Student: The target is a thioredoxin family protein from Thermodesulfobacteriota: MKIEVLGSGCKKCEELYENTKTALFELQKDIILEKISDVNYIAKMGVFMTPALVINGNVVSVGKSLSKDEIKTKILEYSKNE

The starting nanobody, numbered sequentially along its chain, is: QVQLVESGGGLVRPGGSLRLSCAASGSTSDIFAMGWYRQAPGKQRELVARIFGLGAIDYADSVKGRFTISRDNAKNAVYLQMNSLKPEDTAVYYCNARAYIDGIVQYWGQGTQVTVSS

A model of the two together, with the target as the first chain:
């Protein structure tokens, strides 16, 4: 499983990234995390408003700083389909 | 930056015991997992045991019931108690730490030799 956080340098972007780190820490699993600021990569993913949360290549949230519990819920939803 | 210092390797007979220690220093606040990997000559490095920040533990099947990982949070240290050692446990054992910084970052110790031979 791979998690990507798209966007950096804005308040919501940094909040989403910190909340994602906390969510992953609490899941106690070896999950890949990347922080992506490359605007060409972000646009290629179809994302035009940052931050975005991407789980196994699927954009699951755009333009929001999700809470850690919301992030865990999204991760568990995509884990069931594996 | 994190530095890992291992100790406790050596030569033992089959059925013997060793205790490995690994101390982490530096910027340790983002570490979410610590543990040991091992590599025998001509083989790939493999997970032996890993402990997560909230206490979940993974063991390789080959060491379950014989090895025990533990952690001392005050010392930022992890320990691997290795009991009932077998010749196939012979390898270089590496301490590993994983942190969420800008993505996942891994840190490795220098390795300590464990040799199990009659």
């Amino acid at each position: 499983m791979k998690i990507e956080v798209l966007g950096s340098g804005c308040k919501k972007c940094e909040e989403l990234y910190e909340n994602t780190k906390t969510a992953l820490f609490e899941l106690q699993k070896d999950i890949i995390l990347e922080k992506i600021s490359d605007v060409n990569y972000i646009a290629k993913m179809g994302v035009f408003m940052t931050p975005a949360l991407v789980i196994n290549g699927n954009v699951v949230s755009v333009g929001k700083s999700l809470s850690k519990d919301e992030i865990k819920t999204k991760i568990l939803e995509y884990s069931k389909n594996e | 930056q994190v530095q890992l210092v291992e100790s406790g390797g050596g030569l033992v007979r089959p059925g013997g015991s060793l205790r490995l220690s690994c101390a982490a220093s530096g910027s340790t606040s983002d570490i979410f997992a610590m543990g040991w990997y091992r590599q025998a000559p001509g083989k790939q490095r493999e997970l032996v045991a890993r402990i997560f920040g909230l206490g979940a533990i993974d063991y390789a099947d080959s060491v379950k019931g014989r090895f025990t990982i533990s952690r001392d949070n005050a010392k930022n240290a992890v320990y691997l108690q290795m009991n009932s050692l077998k010749p196939e446990d012979t390898a270089v054992y590496y301490c590993n730490a994983r942190a969420y910084i800008d993505g996942i970052v891994q840190y490795w110790g220098q390795g300590t030799q464990v040799t199990v031979s009659s």

Tutor: All structures and effects of changes here are computed predictions, not measurements.

Student: The binder's F32 rests against target F25, and its G103 backbone hydrogen-bonds to target Y17. F32N/G103T: good idea or bad idea?

Tutor: Bad idea; predicted binding drops sharply, and no reliable pose emerges. Asparagine may cover F25 poorly, or threonine may crowd the CDR3 loop. The starting design stays as the baseline.

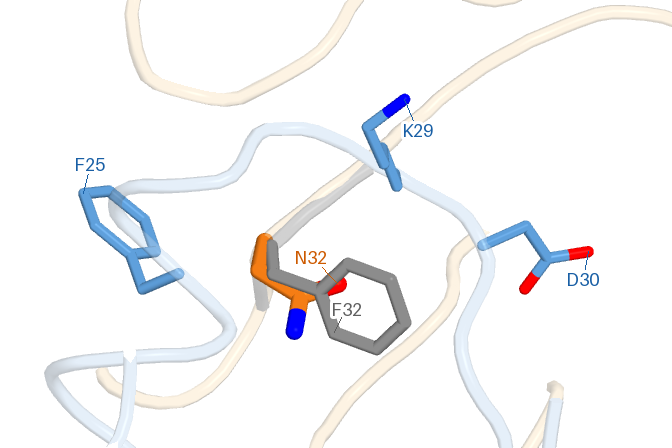
F32N overlaid on the baseline pose near target F25, with the old side chain gray, the new one orange and target residues blue. These views use one predicted model apiece and draw its polar contacts as dashes; the discussion ignores those that don't recur across predictions.

Student: In CDR2, F52 lies against target Q28, K29 and D30, while L54 touches target F25 and Q28. What is the expected effect of F52R/L54V?

Tutor: It is expected to diminish binding greatly. The placement becomes uncertain, perhaps because arginine lacks the ring that covers the target loop and valine has less reach than leucine.

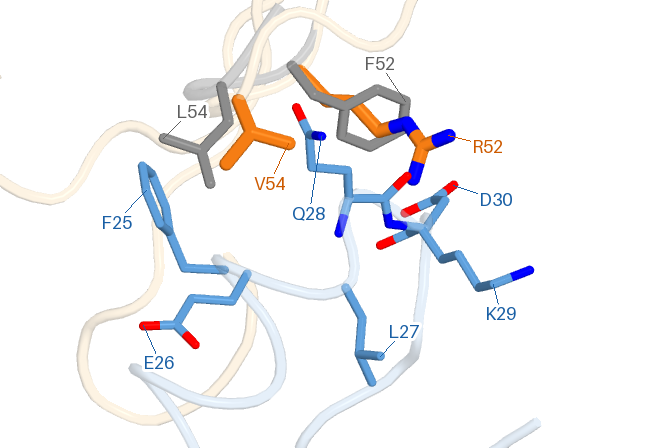
F52R/L54V overlaid on the baseline pose, beside target F25 through D30.

Student: Y100 contacts target K21, L24 and L33 and hydrogen-bonds to the target's I31 backbone. I104 touches target I32 and pairs backbones with L33. Does Y100I/I104A improve, impair or maintain binding?

Tutor: It likely impairs binding, and the model finds no dependable pose. Both side chains shrink, probably giving up packing along with the tyrosine's hydrogen bond.

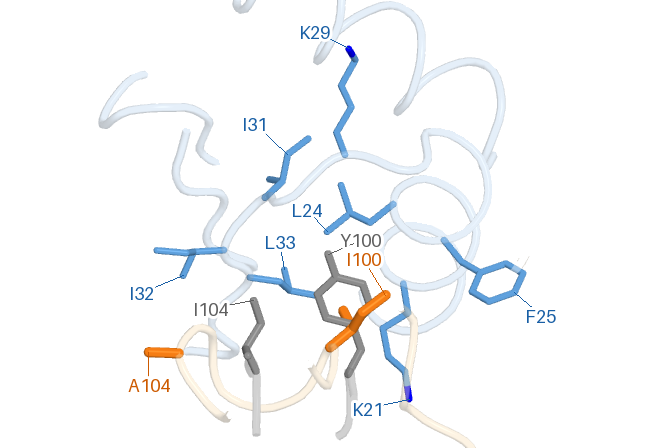
Y100I/I104A with target K21, L24, I31, I32 and L33.

Student: I101 and G103 both hydrogen-bond to target Y17 through their backbones. Is I101L/G103E a good idea?

Tutor: A bad idea; predicted binding drops, with no clear docking position. Backbone bonds depend on loop shape, which replacing a flexible glycine may disturb.

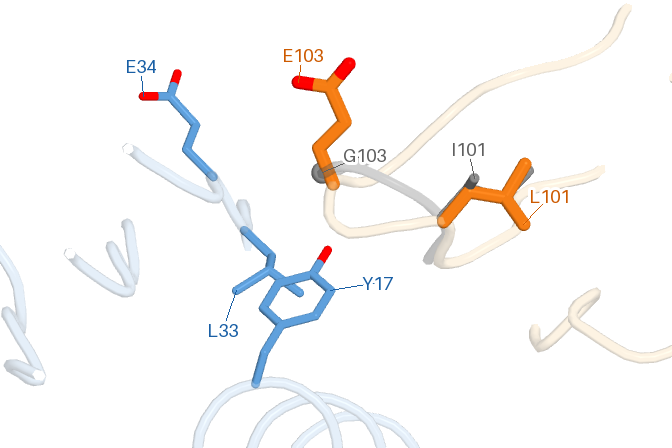
I101L/G103E overlaid on the baseline pose, near target Y17, L33 and E34.

Student: F32 meets target F25, while G53 only grazes F25 and Q28. What should I expect from F32V/G53A?

Tutor: Expect much weaker binding and an unresolved pose. Losing the aromatic contact with F25 is a plausible cause, though the alanine's share is unknown.

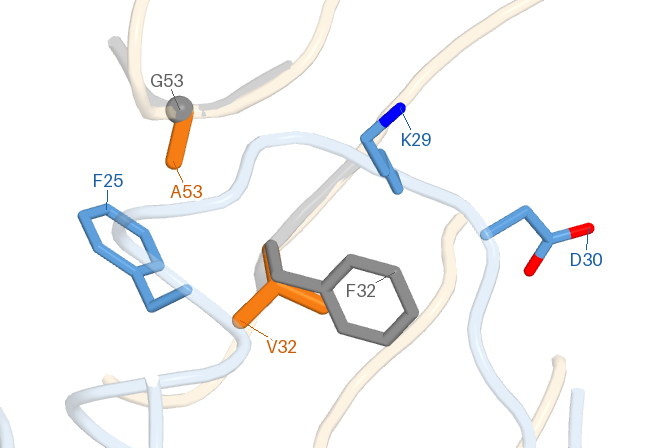
F32V/G53A overlaid on the baseline pose, near target F25, K29 and D30.

Student: D102 hardly reaches target Y17 and K35, and I104 lies along target I32 and L33. Estimate the effect of D102G/I104T.

Tutor: It likely improves binding in the model and becomes the baseline. T104 keeps the old contacts and adds a hydrogen bond to the L33 backbone, suggesting that a hydroxyl suits this strand edge. The G102 backbone takes over bonding to Y17 from I101 and G103, and binder D30 gains a salt bridge with target K21. Either change could be responsible.

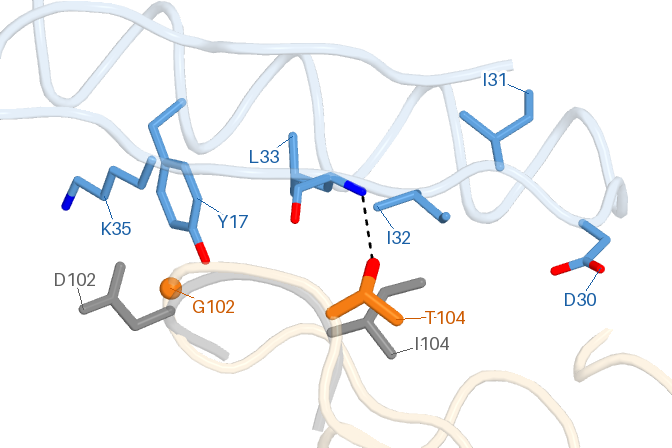
D102G/I104T with target Y17, I32, L33 and K35.

Student: G102 now bonds to target Y17, and T104 to target L33. G102P/T104I: good idea or bad?

Tutor: Bad idea; computed binding falls steeply, leaving no trustworthy pose. Proline may lock the loop into an unsuitable shape, and isoleucine lacks the hydroxyl.

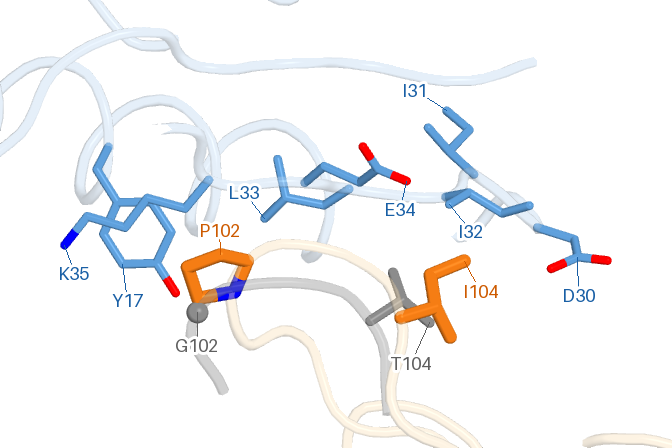
G102P/T104I overlaid on the baseline pose, near target Y17, I32 and L33.

Student: F52 covers target Q28 through D30, and the G55 backbone hydrogen-bonds to Q28. What is the expected effect of F52H/G55L?

Tutor: It is expected to diminish binding severely, and the binder cannot be placed reliably. The smaller, more polar histidine may pack less well, and a greasy leucine may not suit the CDR2 turn.

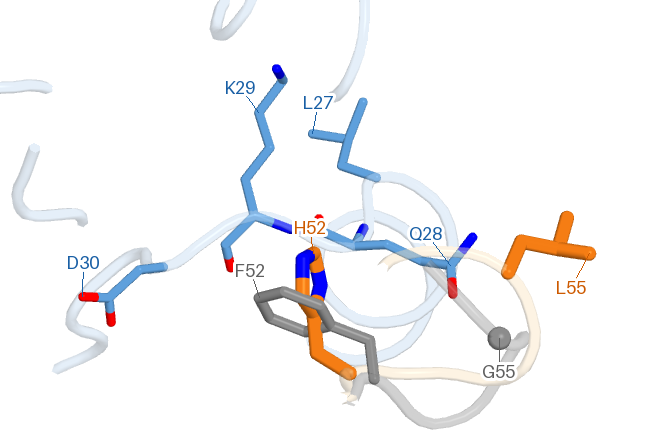
F52H/G55L overlaid on the baseline pose, beside target L27 through D30.

Student: L54 sits against target F25, E26 and Q28, and T104 bonds to target L33. What is your estimate for L54Y/T104I?

Tutor: It likely impairs binding greatly, and the predicted pose is uncertain. Tyrosine may be too bulky at the end of the target helix, and the threonine hydroxyl is lost again.

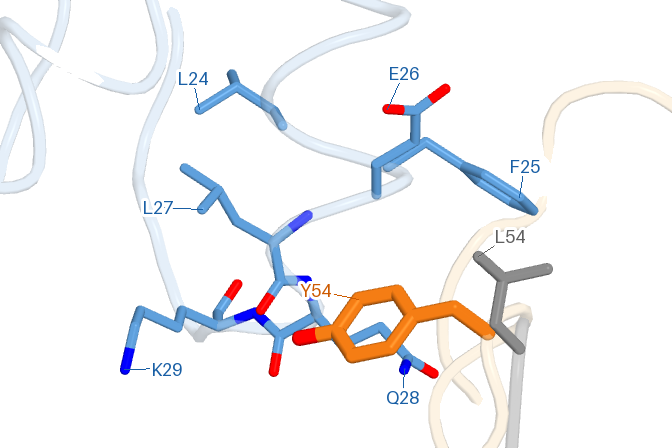
L54Y overlaid on the baseline pose, near target F25, E26 and Q28.

Student: With F32 on target F25 and G55 bonded to target Q28, is F32P/G55V a good idea?

Tutor: A bad idea; predicted binding plunges, with no convincing pose. Proline removes the aromatic ring, and both new residues restrict the backbone, which could distort their loops.

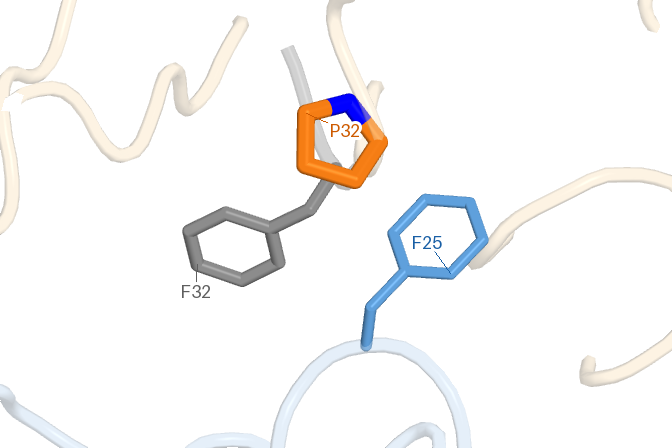
F32P overlaid on the baseline pose, beside target F25.

Student: Y100 nestles among target K21, L24 and L33, and G102 bonds to target Y17. What should Y100V/G102M do?

Tutor: It is expected to diminish binding greatly. No firm pose appears, but valine probably cannot span helix and strand as tyrosine does, and methionine may limit the loop's freedom.

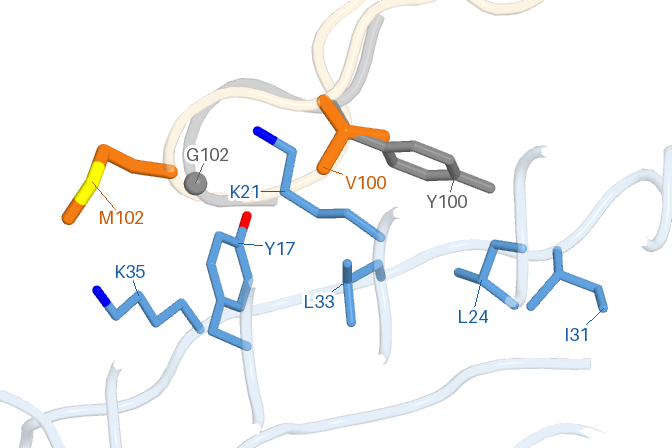
Y100V/G102M with target Y17, K21, L24, L33 and K35.

Student: R50 presses on target D30 and forms a salt bridge with it, while G53 skims target F25 and Q28. Does R50K/G53R improve, impair or maintain binding?

Tutor: It likely improves binding, by the prediction, and is carried forward. K50 keeps the salt bridge with less packing. R53 and Y100 now lean on F25, while L54 leaves it. Arginine's long side chain may cover that ring well, though neither change is tested alone.

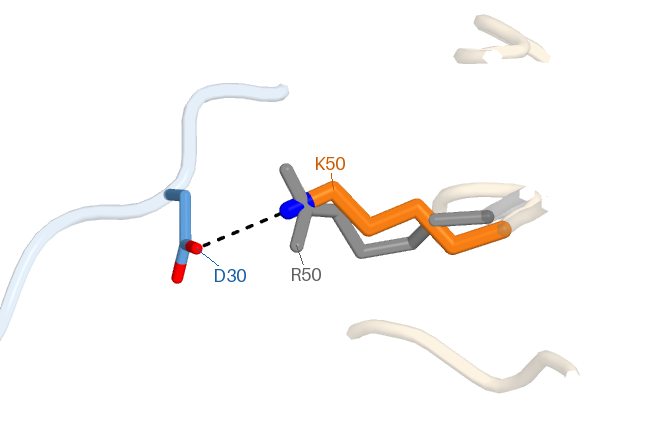
R50K beside target D30.

Student: The binder's own D30 forms a salt bridge with target K21, and G103 brushes target L33 and E34. D30A/G103A: good idea or bad?

Tutor: Bad idea; modelled binding drops, so the baseline stands. A30 only grazes target F25, and A103 adds little contact. G102 gains a backbone hydrogen bond with target K35, but that apparently cannot offset losing the charge pair, the glycine's flexibility, or both.

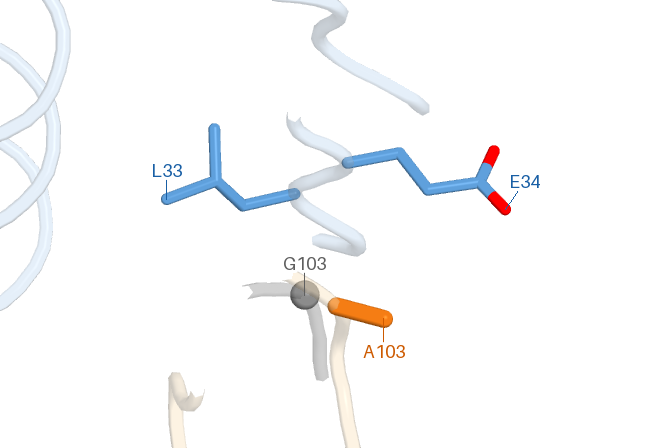
G103A beside target L33 and E34.

Student: F32 contacts target F25, while A56 touches target Q28 and bonds to it through the backbone. What is the expected effect of F32Y/A56K?

Tutor: It is expected to enhance binding, and this mutant becomes the baseline. Y32 stays on F25 and adds a hydrogen bond to target D30, while K56 keeps the Q28 contacts. Adding a hydroxyl while keeping the ring is a plausible explanation, but lysine may contribute.

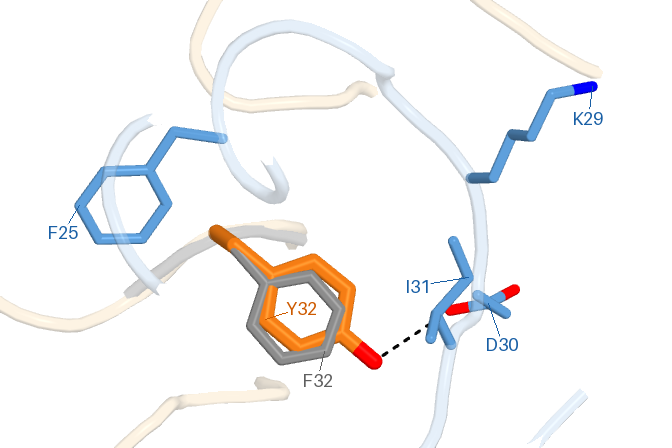
F32Y with target F25, K29, D30 and I31.

Student: The G55 backbone bonds to target Q28, and R98 lies against target D30 in a salt bridge. Estimate the effect of G55D/R98M.

Tutor: It likely improves binding in the model, so both changes stay. D55 keeps the backbone bond, while M98 scarcely reaches D30. A salt bridge disappears and nothing replaces it, so the contacts do not explain the gain.

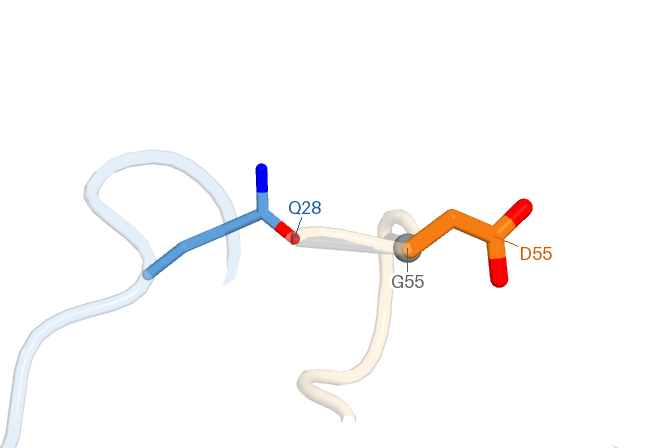
G55D beside target Q28.

Student: Binder I31 makes only faint contact with target F25, and F52 covers target Q28 through D30. Is I31E/F52W a good idea?

Tutor: A bad idea; predicted binding drops sharply, without a credible pose. Tryptophan may be too large for this spot, although the added negative charge could also matter.

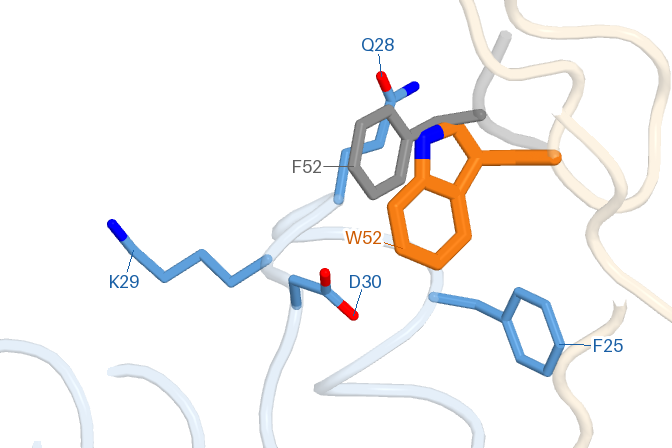
F52W with target F25, Q28, K29 and D30.

Student: Y32 touches target F25 and bonds to target D30, while L54 rests on target E26 and Q28. What do you expect from Y32N/L54V?

Tutor: It is expected to diminish binding greatly, and the pose is unresolved. Both shorter side chains probably fall short of their partners.

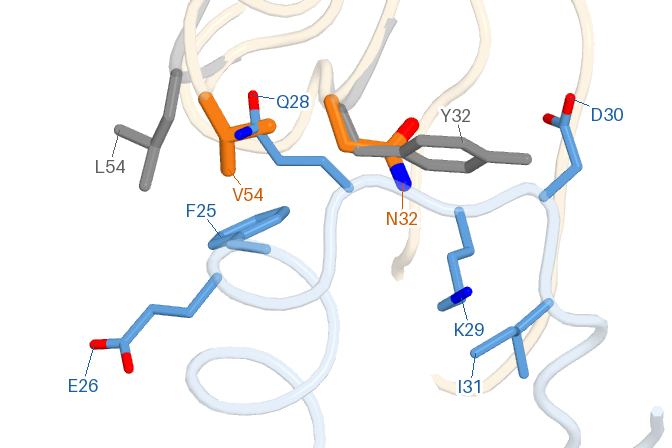
Y32N/L54V overlaid on the baseline pose, near target F25, E26, Q28 and D30.

Student: Y32 links target F25 and D30, and G102 bonds to target Y17. Does Y32V/G102M improve, impair or maintain binding?

Tutor: The prediction is that it impairs binding severely. V32 still touches F25 but loses the hydrogen bond. M102 meets target K35, the Y17 bonds return to I101 and G103, and L54 regains F25. Meanwhile Y100 leaves F25, and binder D30 loses its bridge to target K21. The rearranged contacts seem a poor trade.

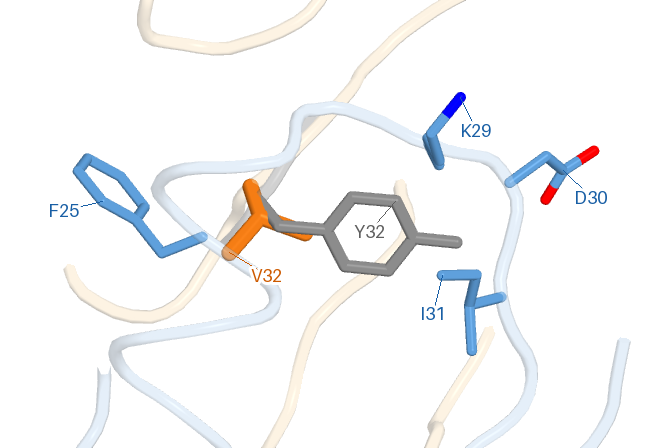
Y32V with target F25, K29, D30 and I31.

Student: K56 touches target Q28 and bonds to it through the backbone, while I101 just brushes target Y17. K56S/I101S: good idea or bad?

Tutor: Bad idea; computed binding falls steeply. Both serines keep the same contacts, so those offer no explanation. Charge or loop shape might be involved.

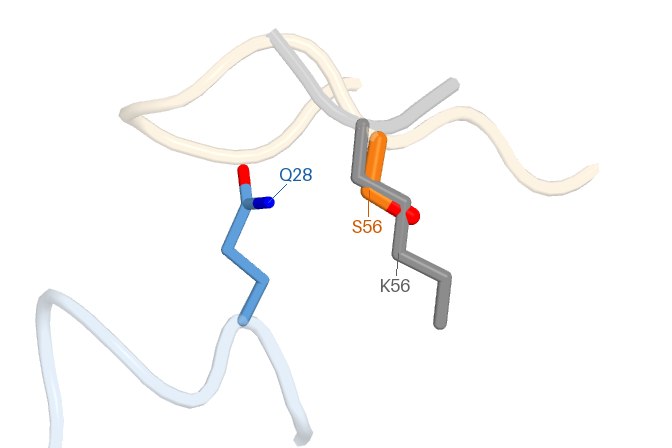
K56S beside target Q28.

Student: Which design comes out best overall?

Tutor: The one carrying F32Y/R50K/G53R/G55D/A56K/R98M/D102G/I104T. It is predicted to bind far better than the start, with a confidently modelled interface: QVQLVESGGGLVRPGGSLRLSCAASGSTSDIYAMGWYRQAPGKQRELVAKIFRLDKIDYADSVKGRFTISRDNAKNAVYLQMNSLKPEDTAVYYCNAMAYIGGTVQYWGQGTQVTVSS

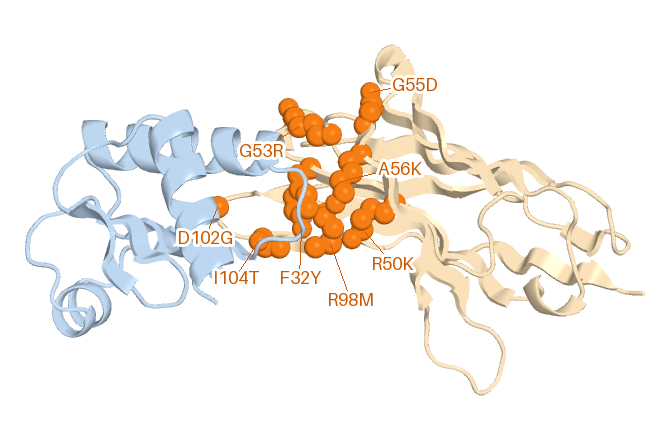
The final complex, with the target pale blue, the binder pale orange and side chains that differ from the start as orange spheres.

Student: So what does this target want from a binder?

Tutor: The predictions favor aromatic side chains at the core: Y32 between target F25 and D30, F52 over target Q28 through D30, and Y100 reaching from the target helix to L33. Around them, they favor R53 on target F25, leucine at 54, and charge pairs joining binder K50 to target D30 and binder D30 to target K21.

They also favor loops that can offer backbone hydrogen bonds: binder positions 54 to 56 to target Q28, a flexible G102 to target Y17, and T104 to target L33, where its hydroxyl bonds too. The R98 salt bridge appears dispensable.

Because the changes come in pairs, blame for any single one is tentative. Still, the predictions argue against removing the binder's rings at 32 or 100, resizing F52 or L54, replacing the glycines at 102 and 103, or trimming K56 and I101 together.